A tyrosine flanked by two cysteines sits in a surface loop of the target, a Rieske domain-containing protein from Candidatus Gottesmanbacteria. With neighbouring loops, strands and a short helical stretch, it forms the site facing a designed antibody Fv.

Target sequence: MSKLIKLAAVSDITNGKMKEYKVEDKRITIANINGSFHAFSALCTHAECSLAGGFLDGKAVTCYCHGAQFDLQTGKVLASPATKPLTIYKVKIEKEDIFVEI

Starting design: VH: QVQLVQSGAEVKKPGASVKVSCKASGYTFTDYGINWVRQAPGQGLEWMGWIFPRNGITNYAQKVQGRVTMTADTSTSTAYMDLRSLRSDDTAVYYCARFVISSREKDTFVWGQGTTVTVSS VL: DIVMTQTPLSLSVTPGQPASISCKSSQSLEQFGPYTRLYWYLQKPGQPPQLLIYKVSNRDSGVPDRFSGSGSGTDFTLKISRVEAEDVGIYYCMQHTRIPVTFGQGTKVEIK

This is the structural model for those sequences.
């Protein structure tokens, strides 16, 4: 069963920025890429470094620890050393609030 | 054994550039990033940035943004740090370092021997 | 940026006596994933830094058990239970939780 949880306001995350949130037993990062919000599992699948501290390039994120890259639309690994994909969460914007489906 | 060996000391005038090399051995060069850290005389350690040799992705500290270029040559397993428009306060020992971060295992950090760059009139 | 602040900046210690160094971060190091990536280094004169403690409290290989690290959140401590002549140098804390990687100012430890 999936559920919709408010994690942030749109104003909390400006273009090109990411923020990490802890919700229940999960860590979820929300990125703003040109007004499009992406929610994904917060930790790099290689060494569990926080992706919110990494680098956005188009719709990809690069981990700051070892340079693993992930596609934020699919979660696929784009560059090693990670081998496992990110989980991508559905985002719903209602008024000025960002909801994530978990 | 993992080793990082740096190029020799440099003396430069203000306005010049310096390029420090860092040759890696004992591991697969493209697997891990190279960090650059400097230390001015009598001062603490200052992180300058990193490069990931596999794809050339870099991130630079704000203080040196616009003046530094970090590159890697995978055919020679050598990383480079090119600092331009040198000022007297760029006088420092420059280190390359490999910081291998693990979730459940031991972190391992290896430092080069350091390269002294002196900028004086 | 996360500012790392060490106290004291200098210590003179009688041989065989304990020493304690504090490192405080401007932000909690626990807010960025499940691991606290806080490190301690010793830099001896003319040498690159050498790792003593990784992830708050884990000794690197070959580091004597008289060195111990502890702390959480924003407050971290390195302790040397009995200072020896070989422990002289400058001690740094470092965080690798976020870029830029930042270091404390250093604590010079010397024998009196």
């Amino acid at each position: 069963m999936s559920k919709l949880i408010k994690l942030a306001a749109v104003s909390d995350i400006t273009n090109g920025k990411m923020k990490e949130y802890k919700v229940e037993d999960k860590r979820i990062t929300i990125a703003n890429i040109n007004g499009s919000f992406h929610a994904f599992s917060a930790l790099c699948t290689h060494a569990e470094c926080s992706l919110a501290g990494g680098f956005l390039d188009g719709k990809a994120v690069t981990c700051y620890c070892h340079g693993a890259q992930f596609d934020l639309q699919t979660g696929k690994v784009l560059a090693s050393p990670a081998t496992k994909p990110l989980t991508i969460y559905k985002v719903k914007i209602e008024k000025e609030d960002i909801f994530v489906e978990i | 054994q993992v080793q990082l060996v740096q190029s020799g000391a440099e003396v430069k005038k203000p306005g010049a550039s310096v390029k420090v090399s860092c040759k890696a051995s004992g591991y697969t060069f493209t697997d891990y990033g190279i960090n650059w850290v400097r230390q001015a005389p009598g001062q603490g350690l200052e992180w300058m940035g990193w490069i990931f040799p596999r794809n050339g992705i870099t991130n630079y500290a704000q203080k040196v943004q616009g003046r530094v270029t970090m590159t890697a040559d995978t055919s020679t397993s050598t990383a480079y740090m090119d600092l331009r428009s040198l000022r007297s306060d760029d006088t420092a020992v420059y280190y390359c370092a490999r910081f291998v971060i693990s979730s459940r295992e031991k972190d391992t950090f290896v430092w080069g021997q350091g390269t002294t760059v002196t900028v004086s009139s | 940026d996360i500012v790392m602040t060490q106290t004291p900046l200098s210590l003179s210690v009688t041989p065989g006596q304990p020493a304690s160094i504090s490192c405080k971060s401007s932000q909690s190091l626990e807010q960025f994933g499940p691991y606290t990536r806080l490190y301690w280094y010793l830099q001896k004169p003319g040498q690159p830094p050498q790792l003593l403690i990784y992830k708050v409290s884990n000794r690197d290989s070959g580091v004597p058990d008289r060195f111990s690290g502890s702390g959480s959140g924003t407050d971290f401590t390195l302790k040397i239970s009995r200072v020896e002549a070989e422990d002289v140098g400058i001690y740094y804390c470092m965080q690798h939780t976020r870029i830029p990687v930042t270091f404390g100012q250093g604590t010079k430890v010397e024998i009196k």

Numbering is sequential along each chain. Binder residues carry the label VH or VL, and unlabelled ones, such as that tyrosine, Y64, belong to the target. All structures and effects on binding described here come from calculation rather than experiment. Each candidate is made from, and compared with, the current lead, initially the starting design.

The first candidate, VL R37Y, replaces a CDR-L1 arginine that hydrogen-bonds to the backbone of target A47. The mutation is predicted to weaken binding. No reliable model of the complex emerges, but a rigid, neutral ring is plausibly a poor substitute for a flexible, charged hydrogen-bond donor.

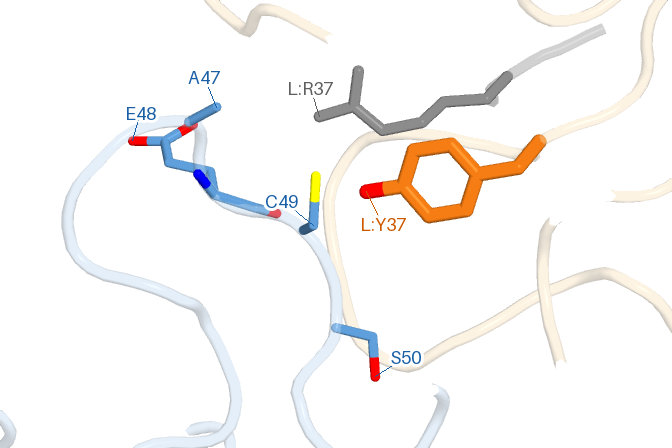
VL R37Y beside target A47, E48, C49 and S50, with the old side chain in gray, the new one in orange and target residues in blue. Each close-up shows one of several predicted models, with close polar atoms joined by dashes; only those that persist from model to model count as bonds in the text.

VH R54H/VL P34Y alters a CDR-H2 arginine hydrogen-bonded to S80 and a CDR-L1 proline resting against L43. The calculation disfavors the pair and leaves its placement uncertain. Histidine may lack the reach of arginine, or removing the proline may loosen its loop, but the two effects cannot be separated.

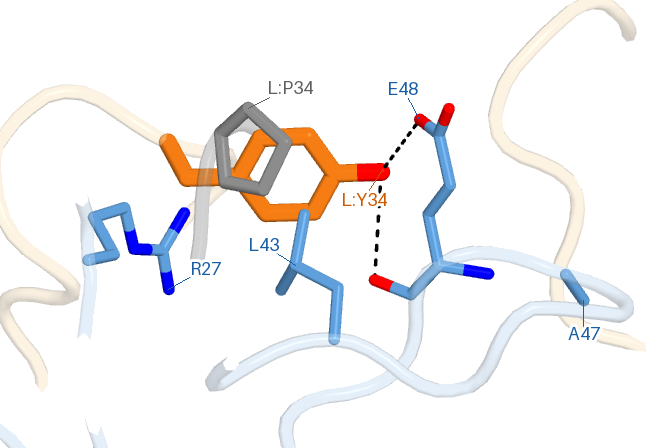
VL P34Y with target R27, L43, A47 and E48.

In VL F32R/R98D, the original phenylalanine grazes E20 and S50, while the CDR-L3 arginine lies against G53. These mutations are predicted to be damaging. Without a dependable structure the reason is conjectural: the first trades a hydrophobic ring for a charge, and the second puts a short carboxylate where a long side chain covers the target helix.

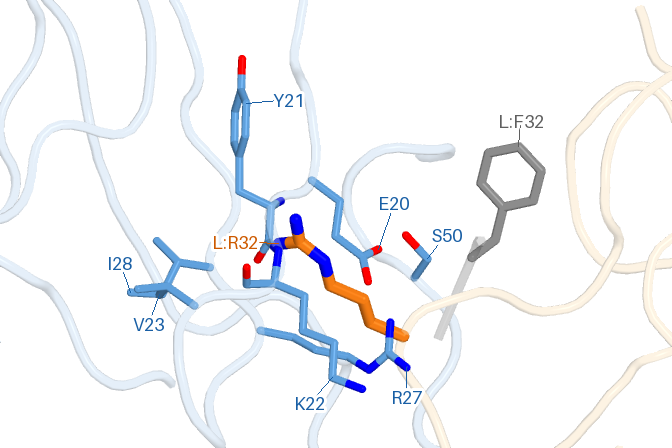
VL F32R, laid onto the earlier design's pose, near target E20, K22, R27 and S50.

VL Y35F removes only the hydroxyl from a CDR-L1 tyrosine that both leans on E48 and hydrogen-bonds to it. Predicted binding weakens, and the starting design remains the current lead. Although the new contacts are unresolved, so small a change suggests that the bond to the glutamate matters and that the ring alone is insufficient.

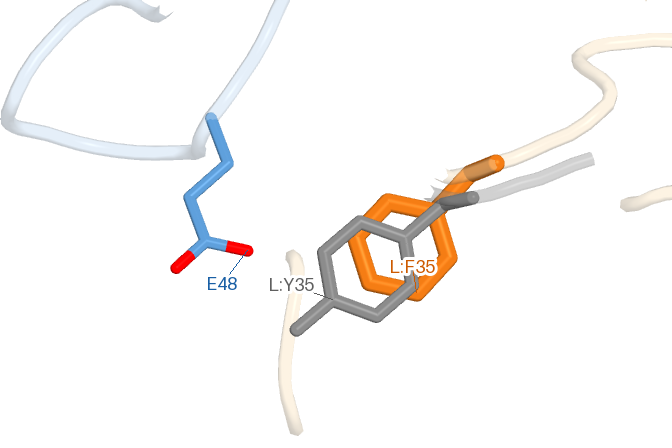
VL Y35F and target E48.

VL T97S/I99L changes CDR-L3 residues that both meet Y64, the threonine through a backbone hydrogen bond and the isoleucine through packing. This candidate is favored by the calculation and becomes the current lead. VL S97 only brushes G53 and Y64, whereas VL L99 fits against F55 and Y64 and forms a backbone-to-backbone hydrogen bond with G53. Elsewhere, VH I57 gains contact with F55, and VL R37 loses its bond to A47. Leucine, which branches further from the backbone, may suit this aromatic patch better, although neither mutation is tested alone.

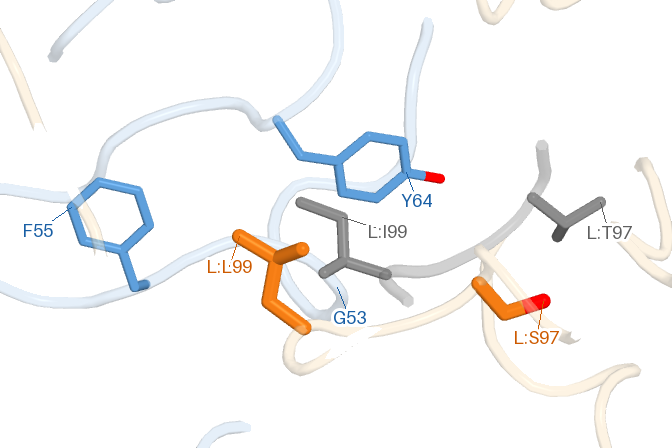
VL T97S/I99L with target G53, F55 and Y64.

VH I57V shortens a CDR-H2 isoleucine lying across the strand residues F55, T62 and Q69. The calculation disfavors it. Valine keeps only marginal contact with F55 and Q69, and VL G33 loses its backbone bond to E20, though VH S103 and VL R37 gain contacts with A47. The extra carbon of isoleucine probably supplies the reach needed to cover this surface.

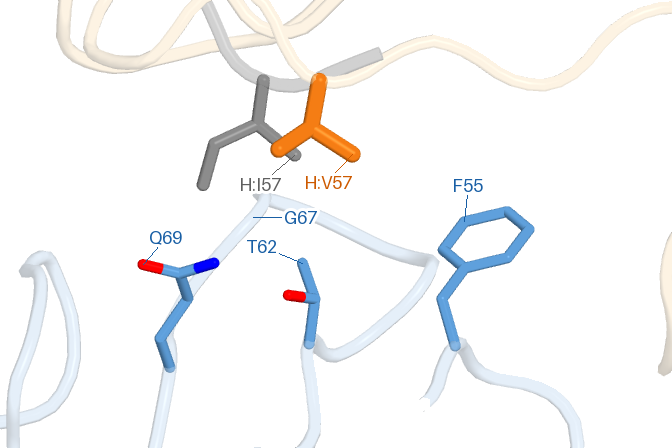
VH I57V with target F55, T62, G67 and Q69.

VH N59I/S103N replaces an asparagine that contacts F55 and a CDR-H3 serine that now hydrogen-bonds to the A47 backbone while touching E48. Binding is predicted to weaken greatly, and the Fv cannot be placed with confidence. Asparagine may be too large for the serine's close approach, or the branched isoleucine may fit poorly beside F55.

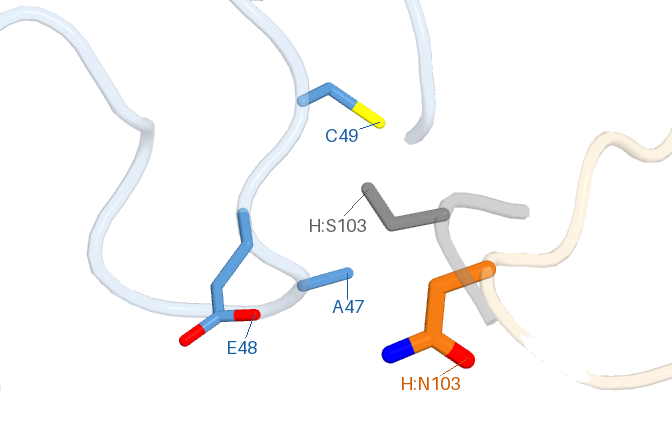
VH S103N, superimposed on the earlier design's pose, with target A47, E48 and C49.

Next comes VL H96Y, at a CDR-L3 histidine that sits against Y64. It is predicted to strengthen binding and is carried forward. The tyrosine keeps that packing and restores a backbone hydrogen bond to Y64 seen in the starting design. Its larger ring may settle the loop more snugly against the target tyrosine.

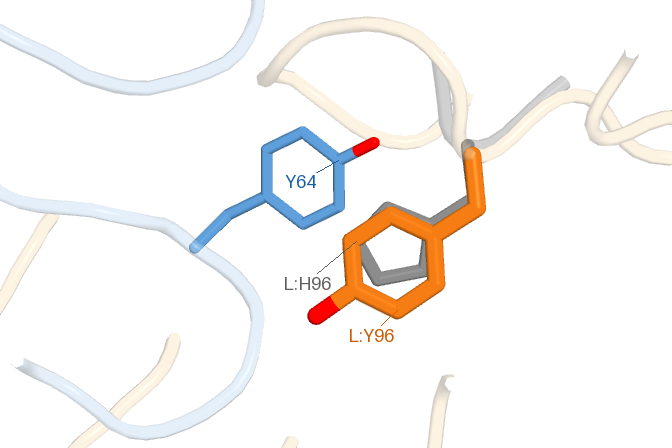
VL H96Y and target Y64.

VL Q31N/F32W alters neighbours in CDR-L1: a glutamine in faint contact with E20 and a phenylalanine that now covers A52 and G53. The combination is disfavored by the calculation. Both new residues keep the same partners, while VH I101 gains contact with C49, VL G33 gains a backbone bond to R27, and VH S103 loses its bond to A47. These mixed changes do not clearly explain the result.

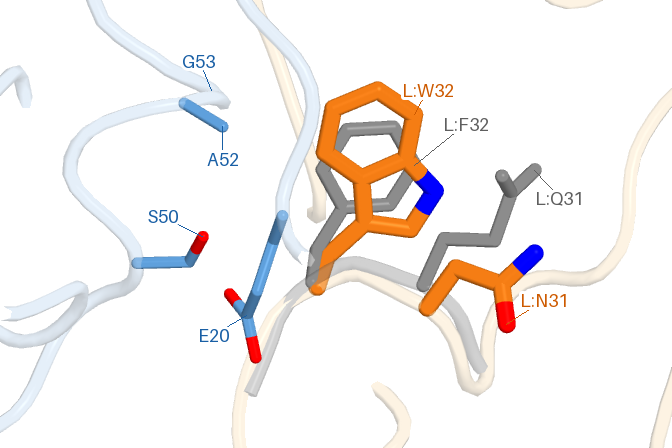
VL Q31N/F32W with target E20, S50, A52 and G53.

VH Y32N/W50R exchanges a CDR-H1 tyrosine resting on H66 and a CDR-H2 tryptophan contacting F55 and G67. The pair is predicted to be severely damaging. VH N32 scarcely reaches H66, and although VH R50 hydrogen-bonds to the Y64 backbone, the Fv shifts. VH I57 leaves F55, and the bonds from VH S103 to A47 and from VL G33 to E20 disappear. A charge beside the aromatic patch may drive this rearrangement, though the candidate does not isolate it.

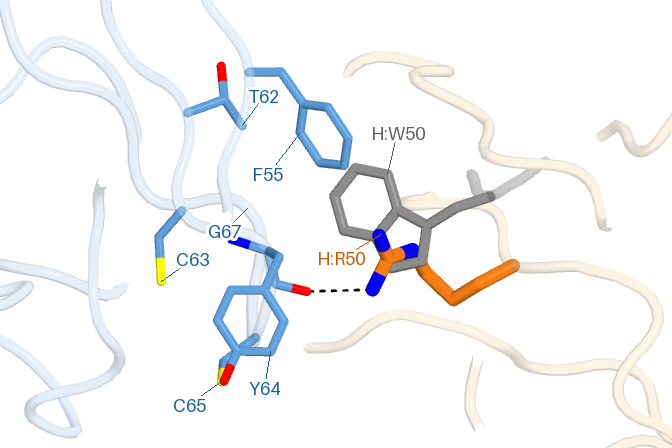
VH W50R with target F55, T62, Y64 and G67.

VH I57H/VL G33R changes the isoleucine spanning F55, T62 and Q69 together with the glycine whose backbone bonds to E20. The calculation strongly disfavors this candidate and yields no trustworthy arrangement. A flat, polar histidine may not reproduce the aliphatic packing, and arginine may not accommodate a loop shape available to glycine.

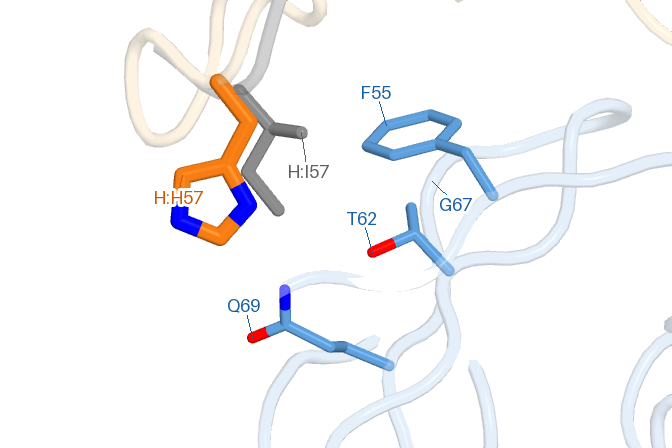
VH I57H from VH I57H/VL G33R, laid onto the earlier design's pose, with target F55, T62, G67 and Q69.

VH I57H/VL S97L pairs the same histidine with a mutation of the serine that skims G53 and Y64. A large loss of binding is predicted, again without a reliable structure. The shared histidine is a natural suspect, but it is never tested alone, and leucine could also crowd CDR-L3.

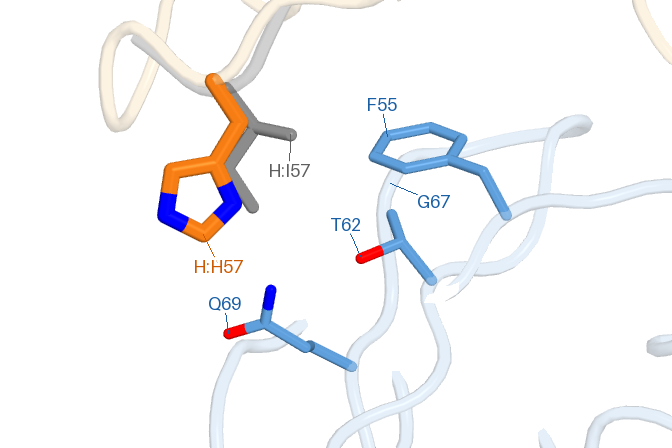
VH I57H from VH I57H/VL S97L, laid onto the earlier design's pose, with target F55, T62, G67 and Q69.

VL F32S puts a small polar side chain in place of the ring over A52 and G53. This single mutation is predicted to be highly damaging, and the current lead is unchanged. The resulting geometry is uncertain, but alanine and glycine offer a shallow, largely nonpolar surface that phenylalanine can cover and serine probably cannot.

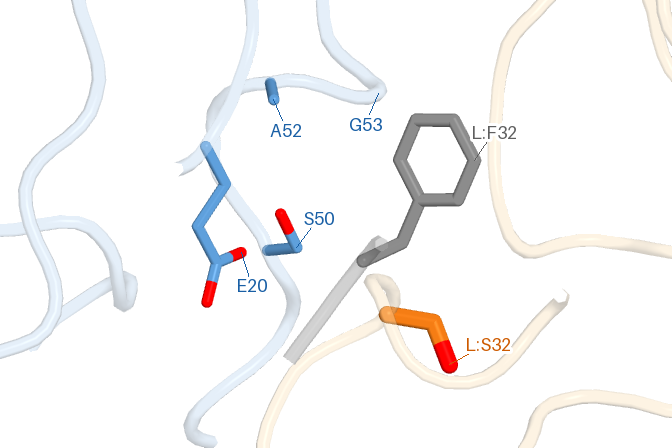
VL F32S with target E20, S50, A52 and G53.

VH Y32D/VL R98M replaces the tyrosine against H66 and the arginine against G53. Together the mutations are predicted to be advantageous, and both enter the current lead. VH D32 makes little contact with H66, while VL M98 preserves the packing at G53. VH F52 gains contact with C65, as VH W50 loses G67 and VL L99 loses F55. Methionine retains a long nonpolar reach that the earlier aspartate at this position lacks, which may help, but the contacts assign the gain to neither mutation.

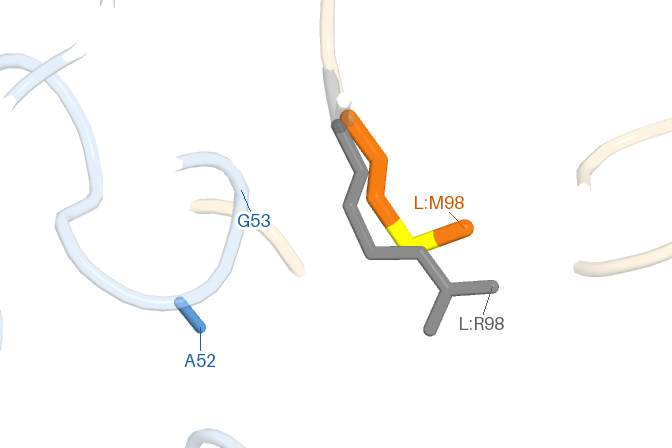
VL R98M with target A52 and G53.

VH W50I substitutes a smaller aliphatic side chain for the tryptophan, which now meets F55 and Y64. The calculation favors the change, and it is kept. Isoleucine itself hardly reaches Y64, but VH R54 now contacts P81, VH N55 contacts A79, and VL L99 regains F55. Packing is lost between VH F52 and C65 and between VH S103 and E48. Removing bulk without adding a charge, unlike the earlier arginine, may let the surrounding loops settle onto the target.

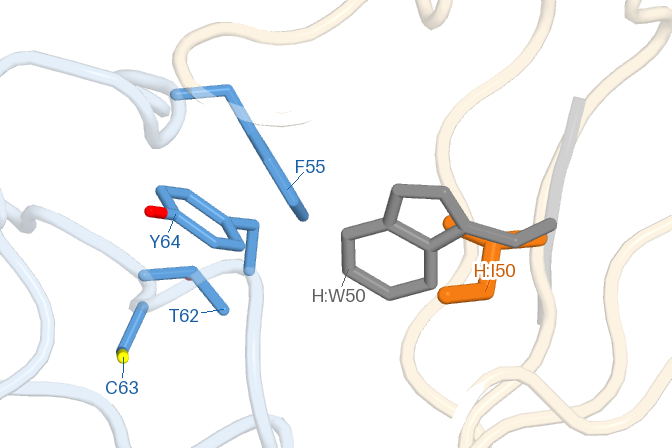
VH W50I with target F55, T62, C63 and Y64.

VH F52T removes a CDR-H2 ring lying along Y64, H66 and G67. It is predicted to weaken binding and is not retained. Threonine keeps H66 and G67 but loses Y64. The contacts of VH N55 with A79 and VH I57 with Q69 also go, as does a hydrogen bond from VL R37 to Y64. New bonds from VH D32 to H66 and from the VL G33 backbone to R27 apparently do not compensate, suggesting that the ring helps position its neighbours.

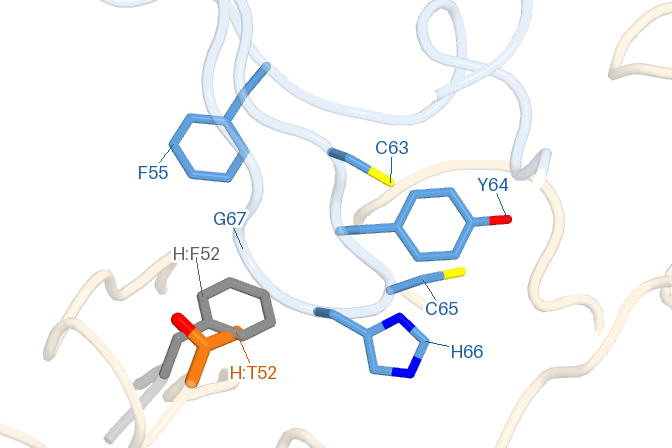
VH F52T with target Y64, C65, H66 and G67.

The best design overall carries VH Y32D/W50I and VL H96Y/T97S/R98M/I99L. It is predicted to bind far better than the starting design, and its interface is modelled with confidence.

Final design: VH: QVQLVQSGAEVKKPGASVKVSCKASGYTFTDDGINWVRQAPGQGLEWMGIIFPRNGITNYAQKVQGRVTMTADTSTSTAYMDLRSLRSDDTAVYYCARFVISSREKDTFVWGQGTTVTVSS VL: DIVMTQTPLSLSVTPGQPASISCKSSQSLEQFGPYTRLYWYLQKPGQPPQLLIYKVSNRDSGVPDRFSGSGSGTDFTLKISRVEAEDVGIYYCMQYSMLPVTFGQGTKVEIK

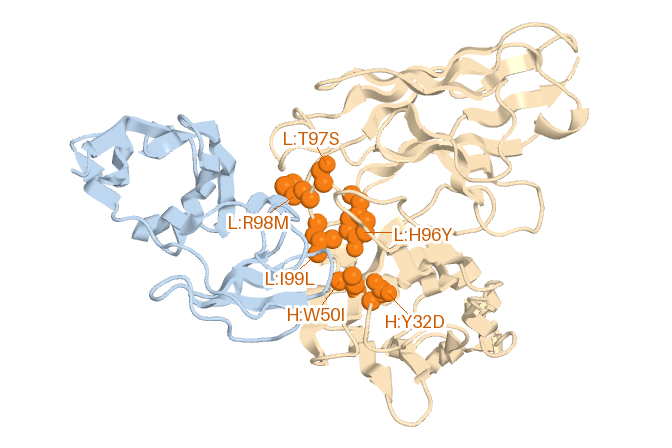
The whole final complex, with the target in pale blue, the binder in pale orange and side chains that differ from the start as orange spheres.

Against this target, the predictions favor a binder that surrounds Y64 and F55 with well-fitted aromatic and aliphatic side chains: phenylalanine at VH 52, tyrosine at VL 96, leucine at VL 99 and isoleucine at VH 57. At VH 50, a moderate hydrophobic residue is preferred to tryptophan despite touching less. The helical patch at A52 and G53 is best covered by phenylalanine at VL 32, with a long side chain such as methionine at VL 98. Around this core, the favored design keeps the hydroxyl of VL Y35, arginine at VL 37 bonding to Y64, a small serine at VH 103 bonding to the A47 and E48 backbone, and glycine at VL 33 beside E20.

The calculations argue against shrinking VH F52, VH I57 or VL F32, and against stripping the hydroxyl from VL Y35 or exchanging VL R37 for tyrosine. With less certainty, because the mutations come in pairs, they also discourage histidine at VH 57, arginine at VH 50 and aspartate at VL 98.